Reading a binder interface, one mutation at a time: a minibinder on a DUF6362 domain-containing protein

The target is a DUF6362 domain-containing protein from Paracoccaceae, and the binder is a minibinder of 86 residues.

Target sequence: MADWTPSIVEARLAEAAWVLKRLPEPRLSGYFSTWPEFAYSFADKVEQEPKLMRVLPSPKAISRMEETLTWTVGLDPVDGKIIWLRAYGTRWKEICWTVGLQRSAANQHWLFGLSVIALRLNNRRFNRNLSKQKVIKLAGAA

Starting binder sequence: SKEEVLKALERIDKIFDNFIKILETSGDSEEAIELLKNLKKGLEELIEKRKKSDNEEDEESSLITALQILKAAFREFLGVDPDKQQ

Predicted structure:
């Protein structure tokens, strides 16, 4: 496969969210006001407890997740938020309420963000003065 | 290897920057932003501990810990808390 499309990008983002859901839970679930101290203590405790009680995603799946999680770096922050909410399985109604946008605007932000990611992964440069609609069309044509 | 583990940890650290920036710009709660910043500080301390250690068993444990921190951060970033579900 040579070219990334917004649909392929969307699928990889969903995969990354799926992998992340299957990572081991932090040992102390609940309310913590001092997470740096928890992170220290948790690291020590994890070394003492076996992982045999949970099936971890494969090292390859984790590596793919780590790569995919970097794809929203440098995106418009609103676009990045919508993208990850969708990848996690959040309903559009909740997304719209969370980001303060109507459905059509949220959908356009989502598609635009996916399209920018696809173009970047294809090493394609594009005129940054292009409208969102033209960028979306360009990423789909790739 | 120690170098590859450090690269992975530093990549996760940059993912935190992205999440924090998104929350700050979208006007999310200051409580969530503070929590992510504290988790990032914890990750940075883990990275520094890893740079000073030659123990290969600590490398795998450090990655697992970083992934657990990342999972906690991602849930706070999204605003989804499984403990608050029905």
């Amino acid at each position: 496969m040579a070219d990334w499309t917004p649909s392929i990008v969307e699928a990889r983002l969903a995969e990354a969210a799926w992998v992340l859901k299957r990572l081991p839970e932090p040992r102390l679930s609940g309310y913590f006001s001092t997470w740096p101290e928890f992170a220290y203590s948790f690291a020590d405790k994890v070394e003492q407890e076996p992982k045999l009680m949970r099936v971890l995603p494969s090292p390859k799946a984790i590596s793919r997740m780590e790569e995919t999680l970097t794809w929203t770096v440098g995106l418009d922050p609103v676009d990045g938020k919508i993208i990850w909410l969708r990848a996690y399985g959040t309903r559009w109604k909740e997304i719209c309420w969370t980001v303060g946008l109507q459905r059509s605007a949220a959908n356009q932000h989502w598609l635009f963000g996916l399209s920018v990611i696809a173009l970047r992964l294809n090493n394609r440069r594009f005129n940054r003065n292009l409208s969102k609609q033209k960028v979306i069309k360009l990423a789909g044509a790739a | 290897s120690k170098e590859e583990v450090l690269k992975a940890l530093e990549r996760i650290d940059k993912i935190f920057d992205n999440f924090i920036k998104i929350l700050e710009t979208s006007g999310d709660s200051e409580e969530a932003i503070e929590l992510l910043k504290n988790l990032k500080k914890g990750l940075e301390e883990l990275i520094e501990k890893r740079k000073k250690s030659d123990n290969e068993e600590d490398e795998e444990s450090s990655l697992i810990t970083a992934l657990q921190i990342l999972k906690a951060a991602f849930r706070e970033f999204l605003g989804v808390d499984p403990d608050k579900q029905q």

Structures and outcomes here are computed, not measured: every effect described rests on how a structure prediction model scores the interface.

The first variant carries four mutations: F19A in helix 1, I22T further along the same helix, and K71P and R75G in helix 3. In the parent, F19 only grazes the target's L69 and W84, while I22 lies against P77, G80 and K81. K71 reaches L20, K21, L23 and E25, with a salt bridge to E25 and hydrogen bonds to the backbone of K21 and L23; R75 also pairs with E25. The variant is far less likely to bind, by the model, and the parent stays. No reliable pose emerges, so there are no new contacts to read. A likely contributor is P71, since proline disrupts helices, but the four mutations cannot be separated.

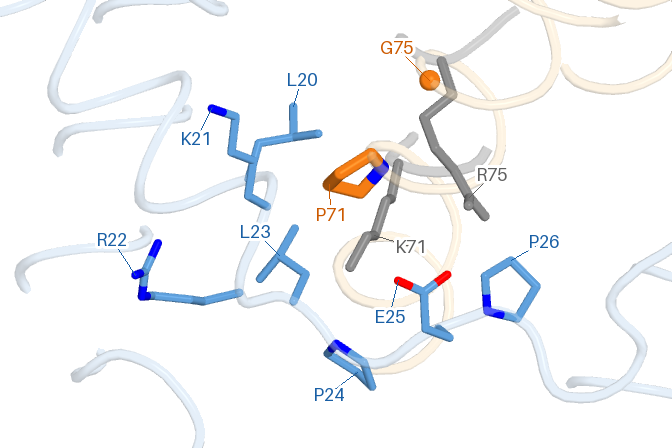
K71P and R75G near the target's L20, K21, L23 and E25, with the variant laid onto the parent's pose; the old side chains are gray, the new ones orange and the target's residues blue. The close-ups each come from a single predicted structure, whose polar contacts are dashed; the text goes by what most predictions agree on, which may be fewer bonds.

Next come I15F in helix 1, N38Y in helix 2 and E60D in helix 3. I15 sits on the target's L69, N38 brushes W35, and E60 has no lasting contact. The score hardly moves, and the parent is kept. F15 reaches W84 as well as L69, and Y38 rests on P36, but the binder shifts and R11 loses its salt bridge with the target's E66. Perhaps the new aromatic contacts and the lost ones cancel out.

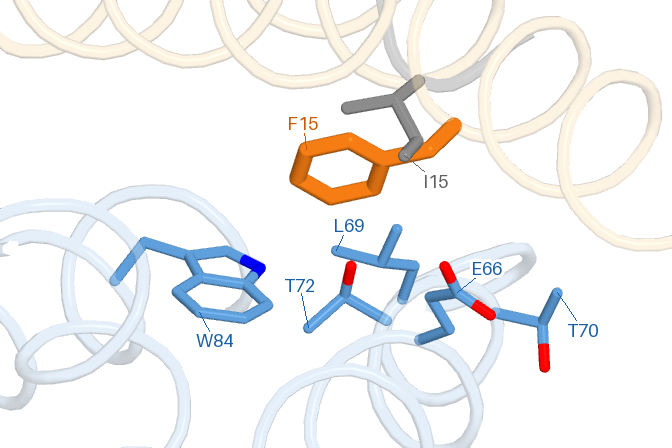
I15F beside the target's E66, L69, T70, T72 and W84.

Another variant combines N38Q in helix 2 with S61Y in helix 3. N38 still only brushes W35, and S61 lies against the target's E47. By the model, this variant is about as likely to bind as the parent, which therefore remains. Q38 now leans on F32, while the larger Y61 makes only light contact with Y40, A43 and E47. A bigger side chain evidently need not find more to hold, which may be why little changes.

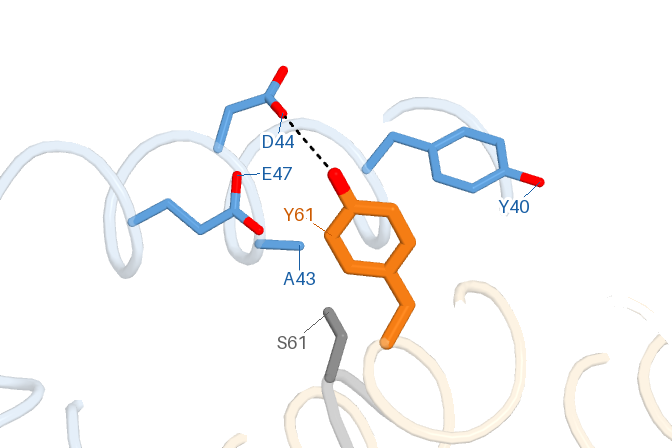
S61Y near the target's Y40, A43, D44 and E47.

Two mutations in helix 2 follow, L35D and N38D. In the parent, L35 skims the target's F32 and N38 skims W35. The prediction is essentially level, so the parent carries on. Neither aspartate keeps a lasting contact, though I15 now also rests on E66. The likely reason is that the original side chains contributed little here, leaving little to lose.

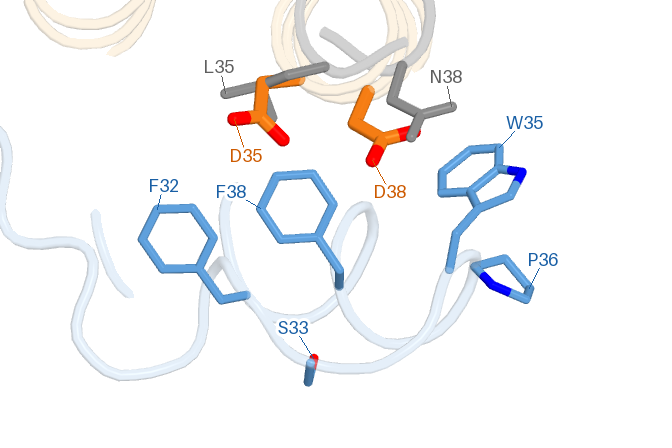
L35D and N38D facing the target's F32, S33, W35, P36 and F38.

The next pair is S26L, near the end of helix 1, and R75Y in helix 3. S26 has no lasting contact with the target, and R75 forms a salt bridge with E25. This variant is far superior by the score and becomes the new parent. L26 settles on the target's V78 and K81, and Y75 gives up the charge pair to lie against Y88. F74 loses its own contact with Y88, so the gain is not free. Added nonpolar and aromatic contact probably helps, though the pair does not show which mutation matters more.

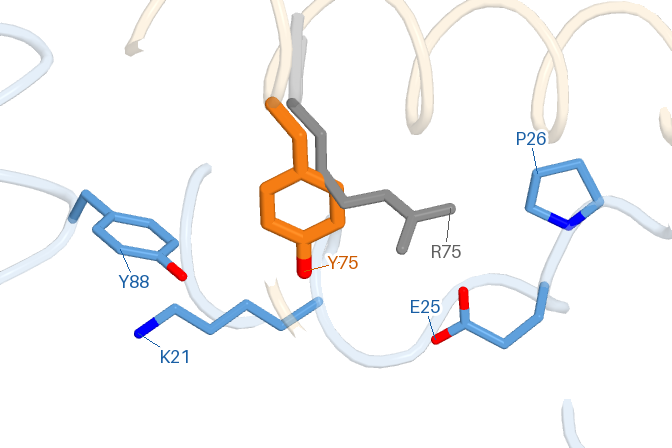
R75Y among the target's K21, E25, P26 and Y88.

I12Y, in helix 1, is tried alone. I12 barely meets the target's E66. The mutation brings a clear predicted gain, and Y12 is carried forward. It both packs against E66 and hydrogen-bonds to it, something isoleucine's side chain cannot do. That added polar contact is the likely reason, and with no other mutation present, the gain belongs to this position.

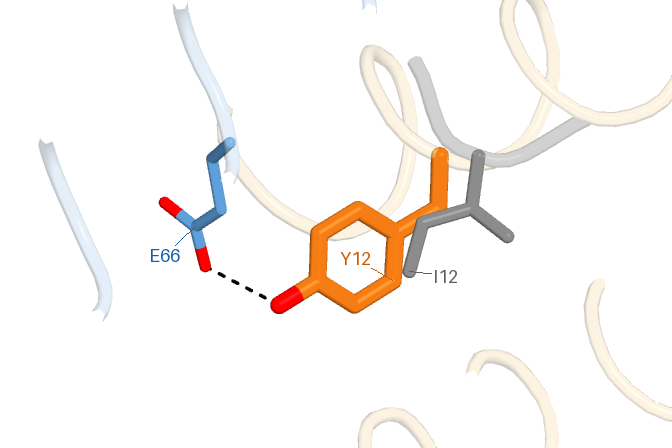
I12Y at the target's E66.

Three mutations now arrive together: R11E in helix 1, and L70F and F77E in helix 3. R11 makes a salt bridge with the target's E66 and also touches T70. L70 packs against L20 and L69, and F77 covers K81 and W84 while its backbone hydrogen-bonds to K81. The variant is far inferior by the score, and the parent stands. The model finds no dependable pose. E11 would place a negative charge near the target's negative E66, a plausible source of trouble, but the other two mutations may share the blame.

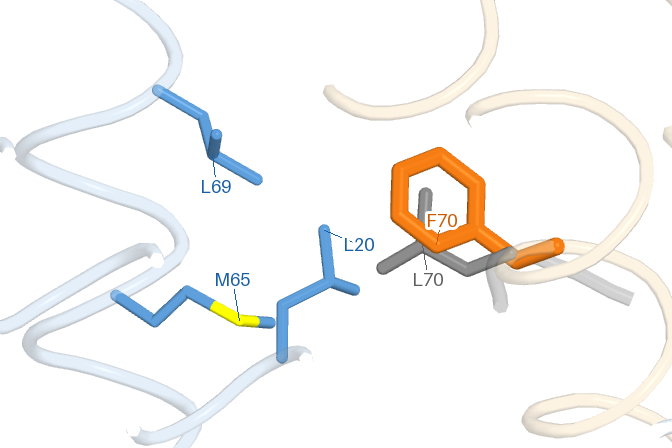
L70F near the target's L20, M65 and L69.

The following variant has L26A in helix 1 and D83G in the loop after helix 3. L26 rests on the target's V78 and K81; D83 has no steady contact. The model predicts a loss, so L26 and D83 stay. A26 no longer reaches the target, and G83 makes no contact either. The smaller side chain at position 26 is the more visible explanation, although the two mutations are not tested apart.

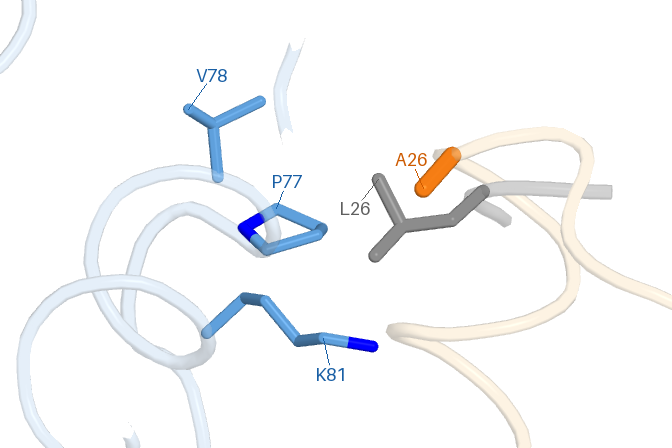
L26A near the target's P77, V78 and K81.

Four mutations come next: A8S in helix 1, F74W in helix 3, and D83E and Q85D in the loop that follows. A8 brushes the target's E66, F74 sits on L20 and W84, D83 touches nothing steadily, and Q85 lies on Y88. Together they make the variant more likely to bind, by the model, and it becomes the parent. S8 hydrogen-bonds to E66, D85 hydrogen-bonds to Y88, and W74 spreads over A17, L20, K21, W84 and Y88. E83 remains without contact. The broader aromatic surface of W74 may account for part of the gain, but this variant alone cannot assign it.

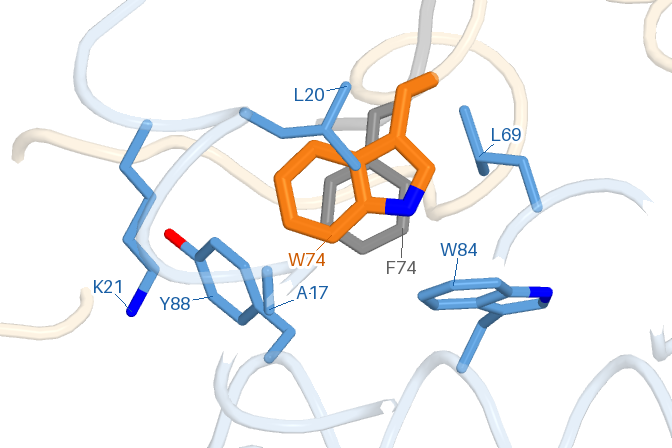
F74W among the target's A17, L20, K21, L69, W84 and Y88.

W74I then tests that position by itself, replacing a tryptophan that touches A17, L20, K21, W84 and Y88 of the target. The predicted loss is large, and W74 is retained. I74 holds L20 and picks up L69, but gives up the other four residues, and L70 also loses its contacts with L20 and M65. Isoleucine is nonpolar too, so the likely shortfall is in size and aromatic surface.

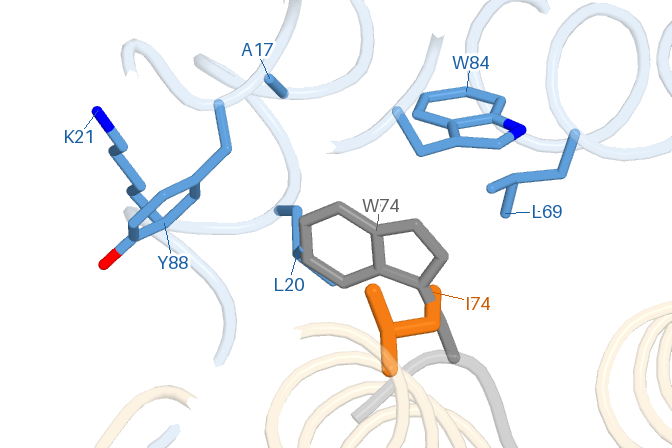
W74I among the target's A17, L20, K21, L69, W84 and Y88.

Y75W, one turn away in helix 3, is also made alone. Y75 lies against the target's Y88. The variant is less likely to bind, by the model, and the parent keeps its tyrosine. W75 still touches Y88 and adds F42, while the binder shifts and several neighbors find new partners. The contacts therefore do not explain the loss; perhaps the bulkier ring fits poorly here.

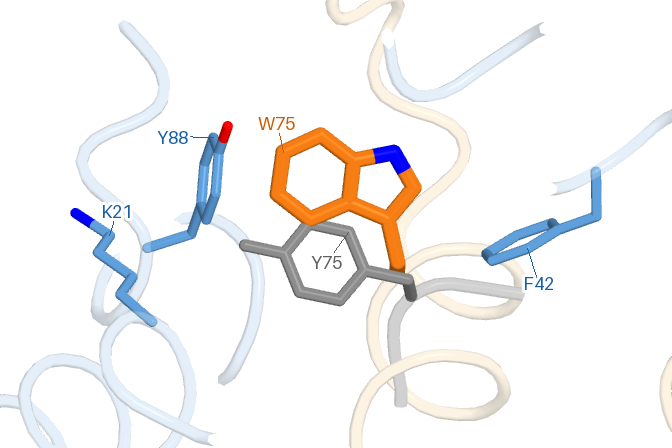
Y75W near the target's K21, F42 and Y88.

Helix 1 takes two of the next three mutations, I15V and N18K; the third is Y75K in helix 3. I15 packs on the target's L69 and T70. N18 touches V73 and hydrogen-bonds to T72, including its backbone, and Y75 meets Y88. This variant is far inferior by the score, leaving the parent in place. V15 keeps L69, K18 trades the T72 bonds for one to the backbone of L75, and K75 forms a salt bridge with E25. That charge pair evidently does not make up for what is lost, which may include the aromatic contact with Y88.

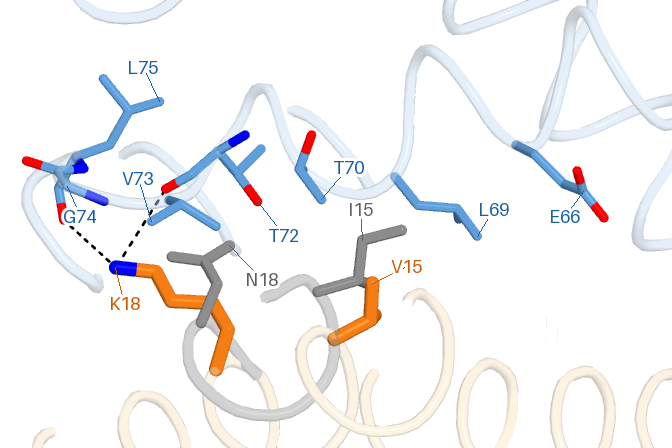
I15V and N18K along the target's E66, L69, T70, T72, V73, G74 and L75.

A wider set follows: L39V in helix 2, L67E and A72I in helix 3, and V80T in the loop beyond. L39 packs on the target's F32, L67 on L23, P24 and I62, A72 on P26, and V80 on Y88. The model predicts a large loss, and none of the four is kept. E67 finds a salt bridge with K51 but sits close to the negative E25; I72 moves to F42, and T80 loses the target. A charge replacing a leucine in a largely nonpolar pocket is a likely problem, though not one this set isolates.

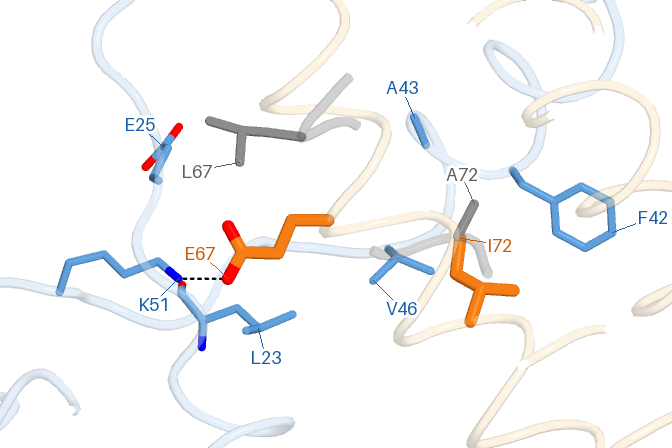
L67E and A72I near the target's L23, E25, F42, A43, V46 and K51, with the old binder laid onto the new pose.

I22F in helix 1, D28S in the loop after it and I64R in helix 3 are combined next. I22 lies on the target's P77 and G80, D28 forms a salt bridge with K81, and I64 grazes P24. The result is close to even, and the parent is unchanged. F22 keeps both contacts and adds T72 and L75, and R64 rests on P24. S28 loses the salt bridge, and N18 loses its hydrogen bonds to T72 as the pose shifts. Wider nonpolar contact from F22 may offset those polar losses.

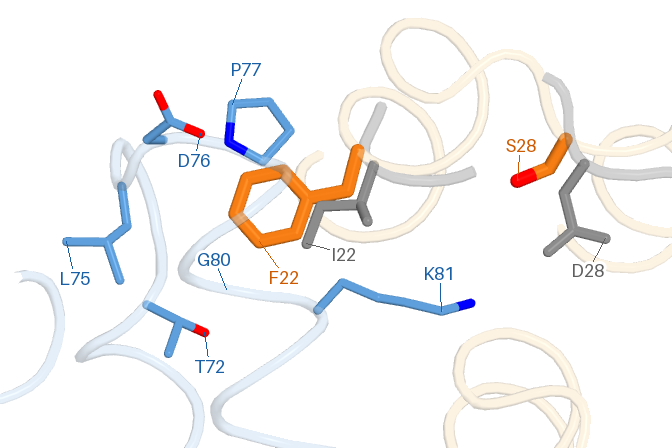
I22F and D28S near the target's T72, L75, D76, P77, G80 and K81.

The next variant pairs L46V, in helix 2 and away from the target, with K71R in helix 3. K71 makes a salt bridge with E25 and hydrogen bonds to the backbone of K21 and L23. Predicted binding is practically unchanged, so K71 stays for now. R71 keeps the bond to the backbone of L23 and packs on E25, but loses the bond to K21 and the salt bridge. Both side chains are long and positively charged, which probably explains the small effect.

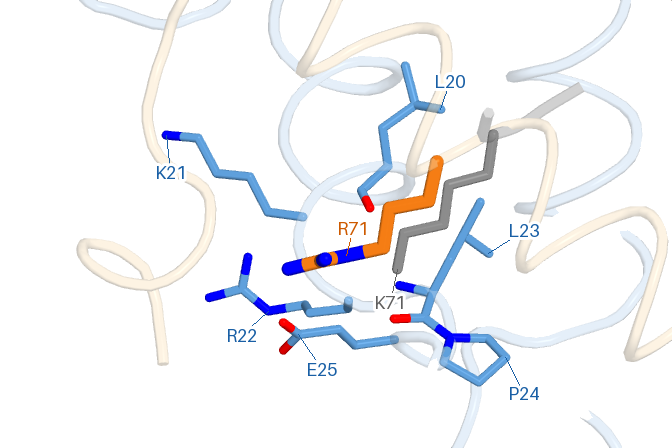
K71R along the target's L20, K21, R22, L23, P24 and E25.

I22K in helix 1 joins Q68H and W74D in helix 3. I22 covers the target's P77 and G80. Q68 touches P24, E25 and P26 and hydrogen-bonds to the backbone of E25, while W74 spans A17, L20, K21, W84 and Y88. The variant is far less likely to bind, by the model, and is set aside. Again the predicted pose is not trustworthy. Putting charges in place of two nonpolar side chains is the likeliest cause, with the share of each unknown.

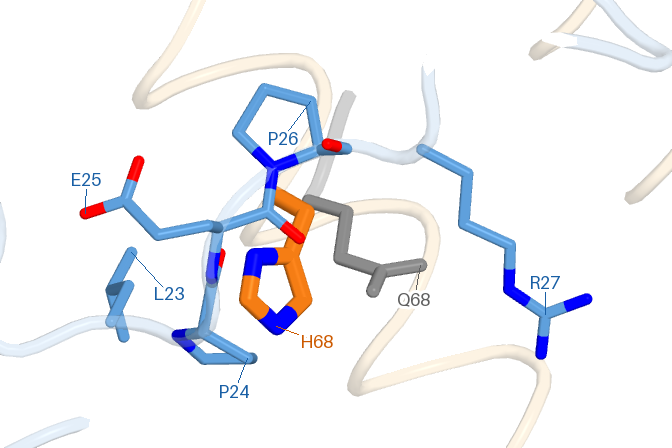
Q68H near the target's L23, P24, E25, P26 and R27, with the variant laid onto the parent's pose.

Then come I15H in helix 1, A72D in helix 3 and D81N in the loop. I15 packs on the target's L69 and T70, A72 on P26, and D81 barely meets Y88. The variant is inferior by the score, and the parent holds. H15 keeps only L69, whereas D72 gains Y31, with a hydrogen bond, and N81 behaves like D81. The more polar H15 may suit nonpolar L69 less well, but the mutations are not separated.

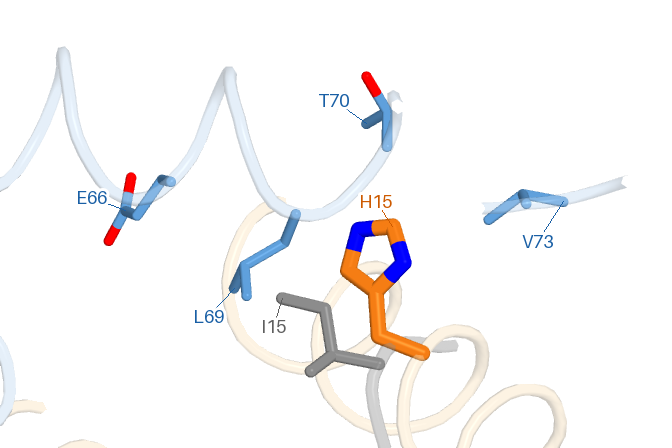
I15H near the target's E66, L69, T70 and V73.

I15V in helix 1 now appears with S61K and K71R in helix 3. I15 touches L69 and T70, S61 has no steady contact, and K71 holds E25 and the backbone of K21 and L23. The combination gives a predicted gain, and it becomes the parent. V15 stays on L69, K61 just reaches E47, and R71 keeps both backbone hydrogen bonds and the salt bridge, despite lying near the target's positive R54. T65 and Q68 also gain contact with F42. That extra contact may help, but no single mutation can claim the result.

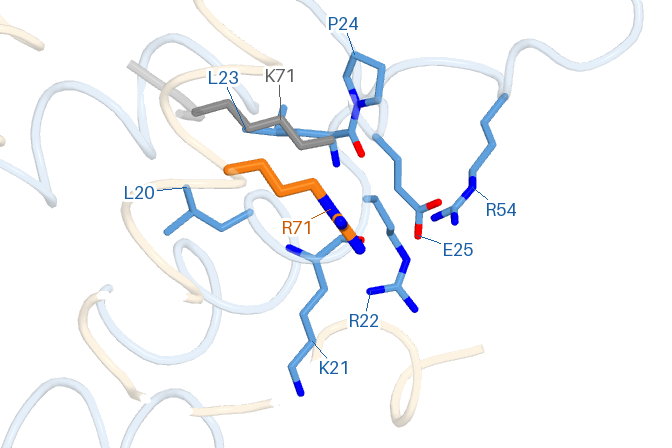
K71R among the target's L20, K21, R22, L23, P24, E25 and R54.

Finally, Y12H in helix 1 is tried alone. Y12 packs against the target's E66 and hydrogen-bonds to it. The model predicts a loss, and Y12 remains. H12 is modelled with the same two kinds of contact to E66, so the contacts do not explain the difference.

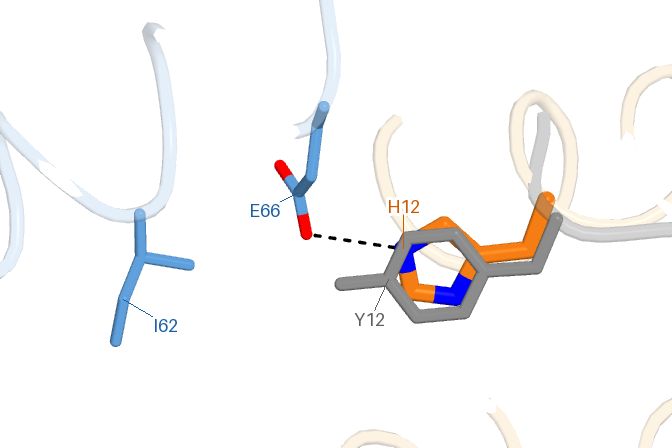
Y12H near the target's I62 and E66.

The overall best is therefore the variant that brought in I15V, S61K and K71R, on top of the mutations already carried forward. It is far more likely to bind than the starting design, by the model.

Final binder sequence: SKEEVLKSLERYDKVFDNFIKILETLGDSEEAIELLKNLKKGLEELIEKRKKSDNEEDEEKSLITALQILRAAWYEFLGVDPEKDQ

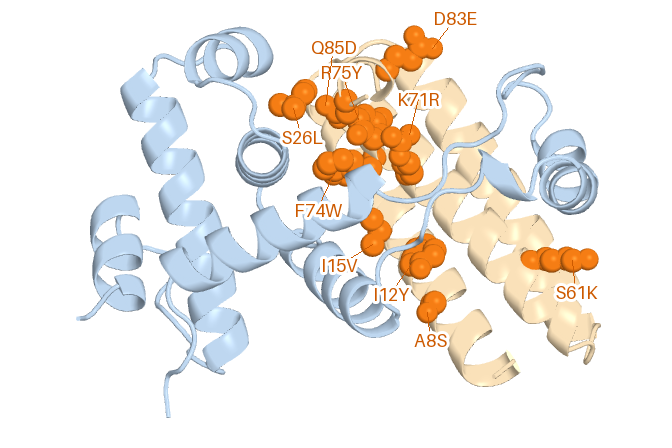
The whole final complex, with the target pale blue, the binder pale orange and the side chains that differ from the start shown as orange spheres.

What does this target want from a binder? The predictions favor two helices, 1 and 3, that carry most of the interface. The clearest lessons come from mutations made alone. Position 74 wants a tryptophan across A17, L20, K21, W84 and Y88, as isoleucine is much worse. Position 75 favors tyrosine on Y88 over tryptophan, and position 12 favors tyrosine at E66 over both isoleucine and histidine.

Other lessons are less certain, because the mutations came in groups. Position 26 seems to want a leucine on V78 and K81. Position 22 seems to want a nonpolar side chain near P77 and G80, where isoleucine and phenylalanine both serve. Position 15 accepts isoleucine, valine or phenylalanine on L69, while histidine appears only in a losing set. Position 71 suits a long, positive side chain that can reach E25 and the backbone of K21 and L23; lysine and arginine both work. Position 67 probably needs to stay nonpolar against L23, P24 and I62.

The predictions advise against charges at positions 22, 67, 74 and 77, proline within helix 3, and a negative charge at position 11, opposite E66, though each of these was tested only alongside other mutations. Single salt bridges look less decisive: variants that lose the one from R11 or D28 can still score level with their parent. Position 38 in helix 2 is forgiving, tolerating tyrosine, glutamine and aspartate without a clear change. Broad, well-matched nonpolar and aromatic contact, with polar groups placed at E66, E25 and exposed backbone, is what the model rewards most.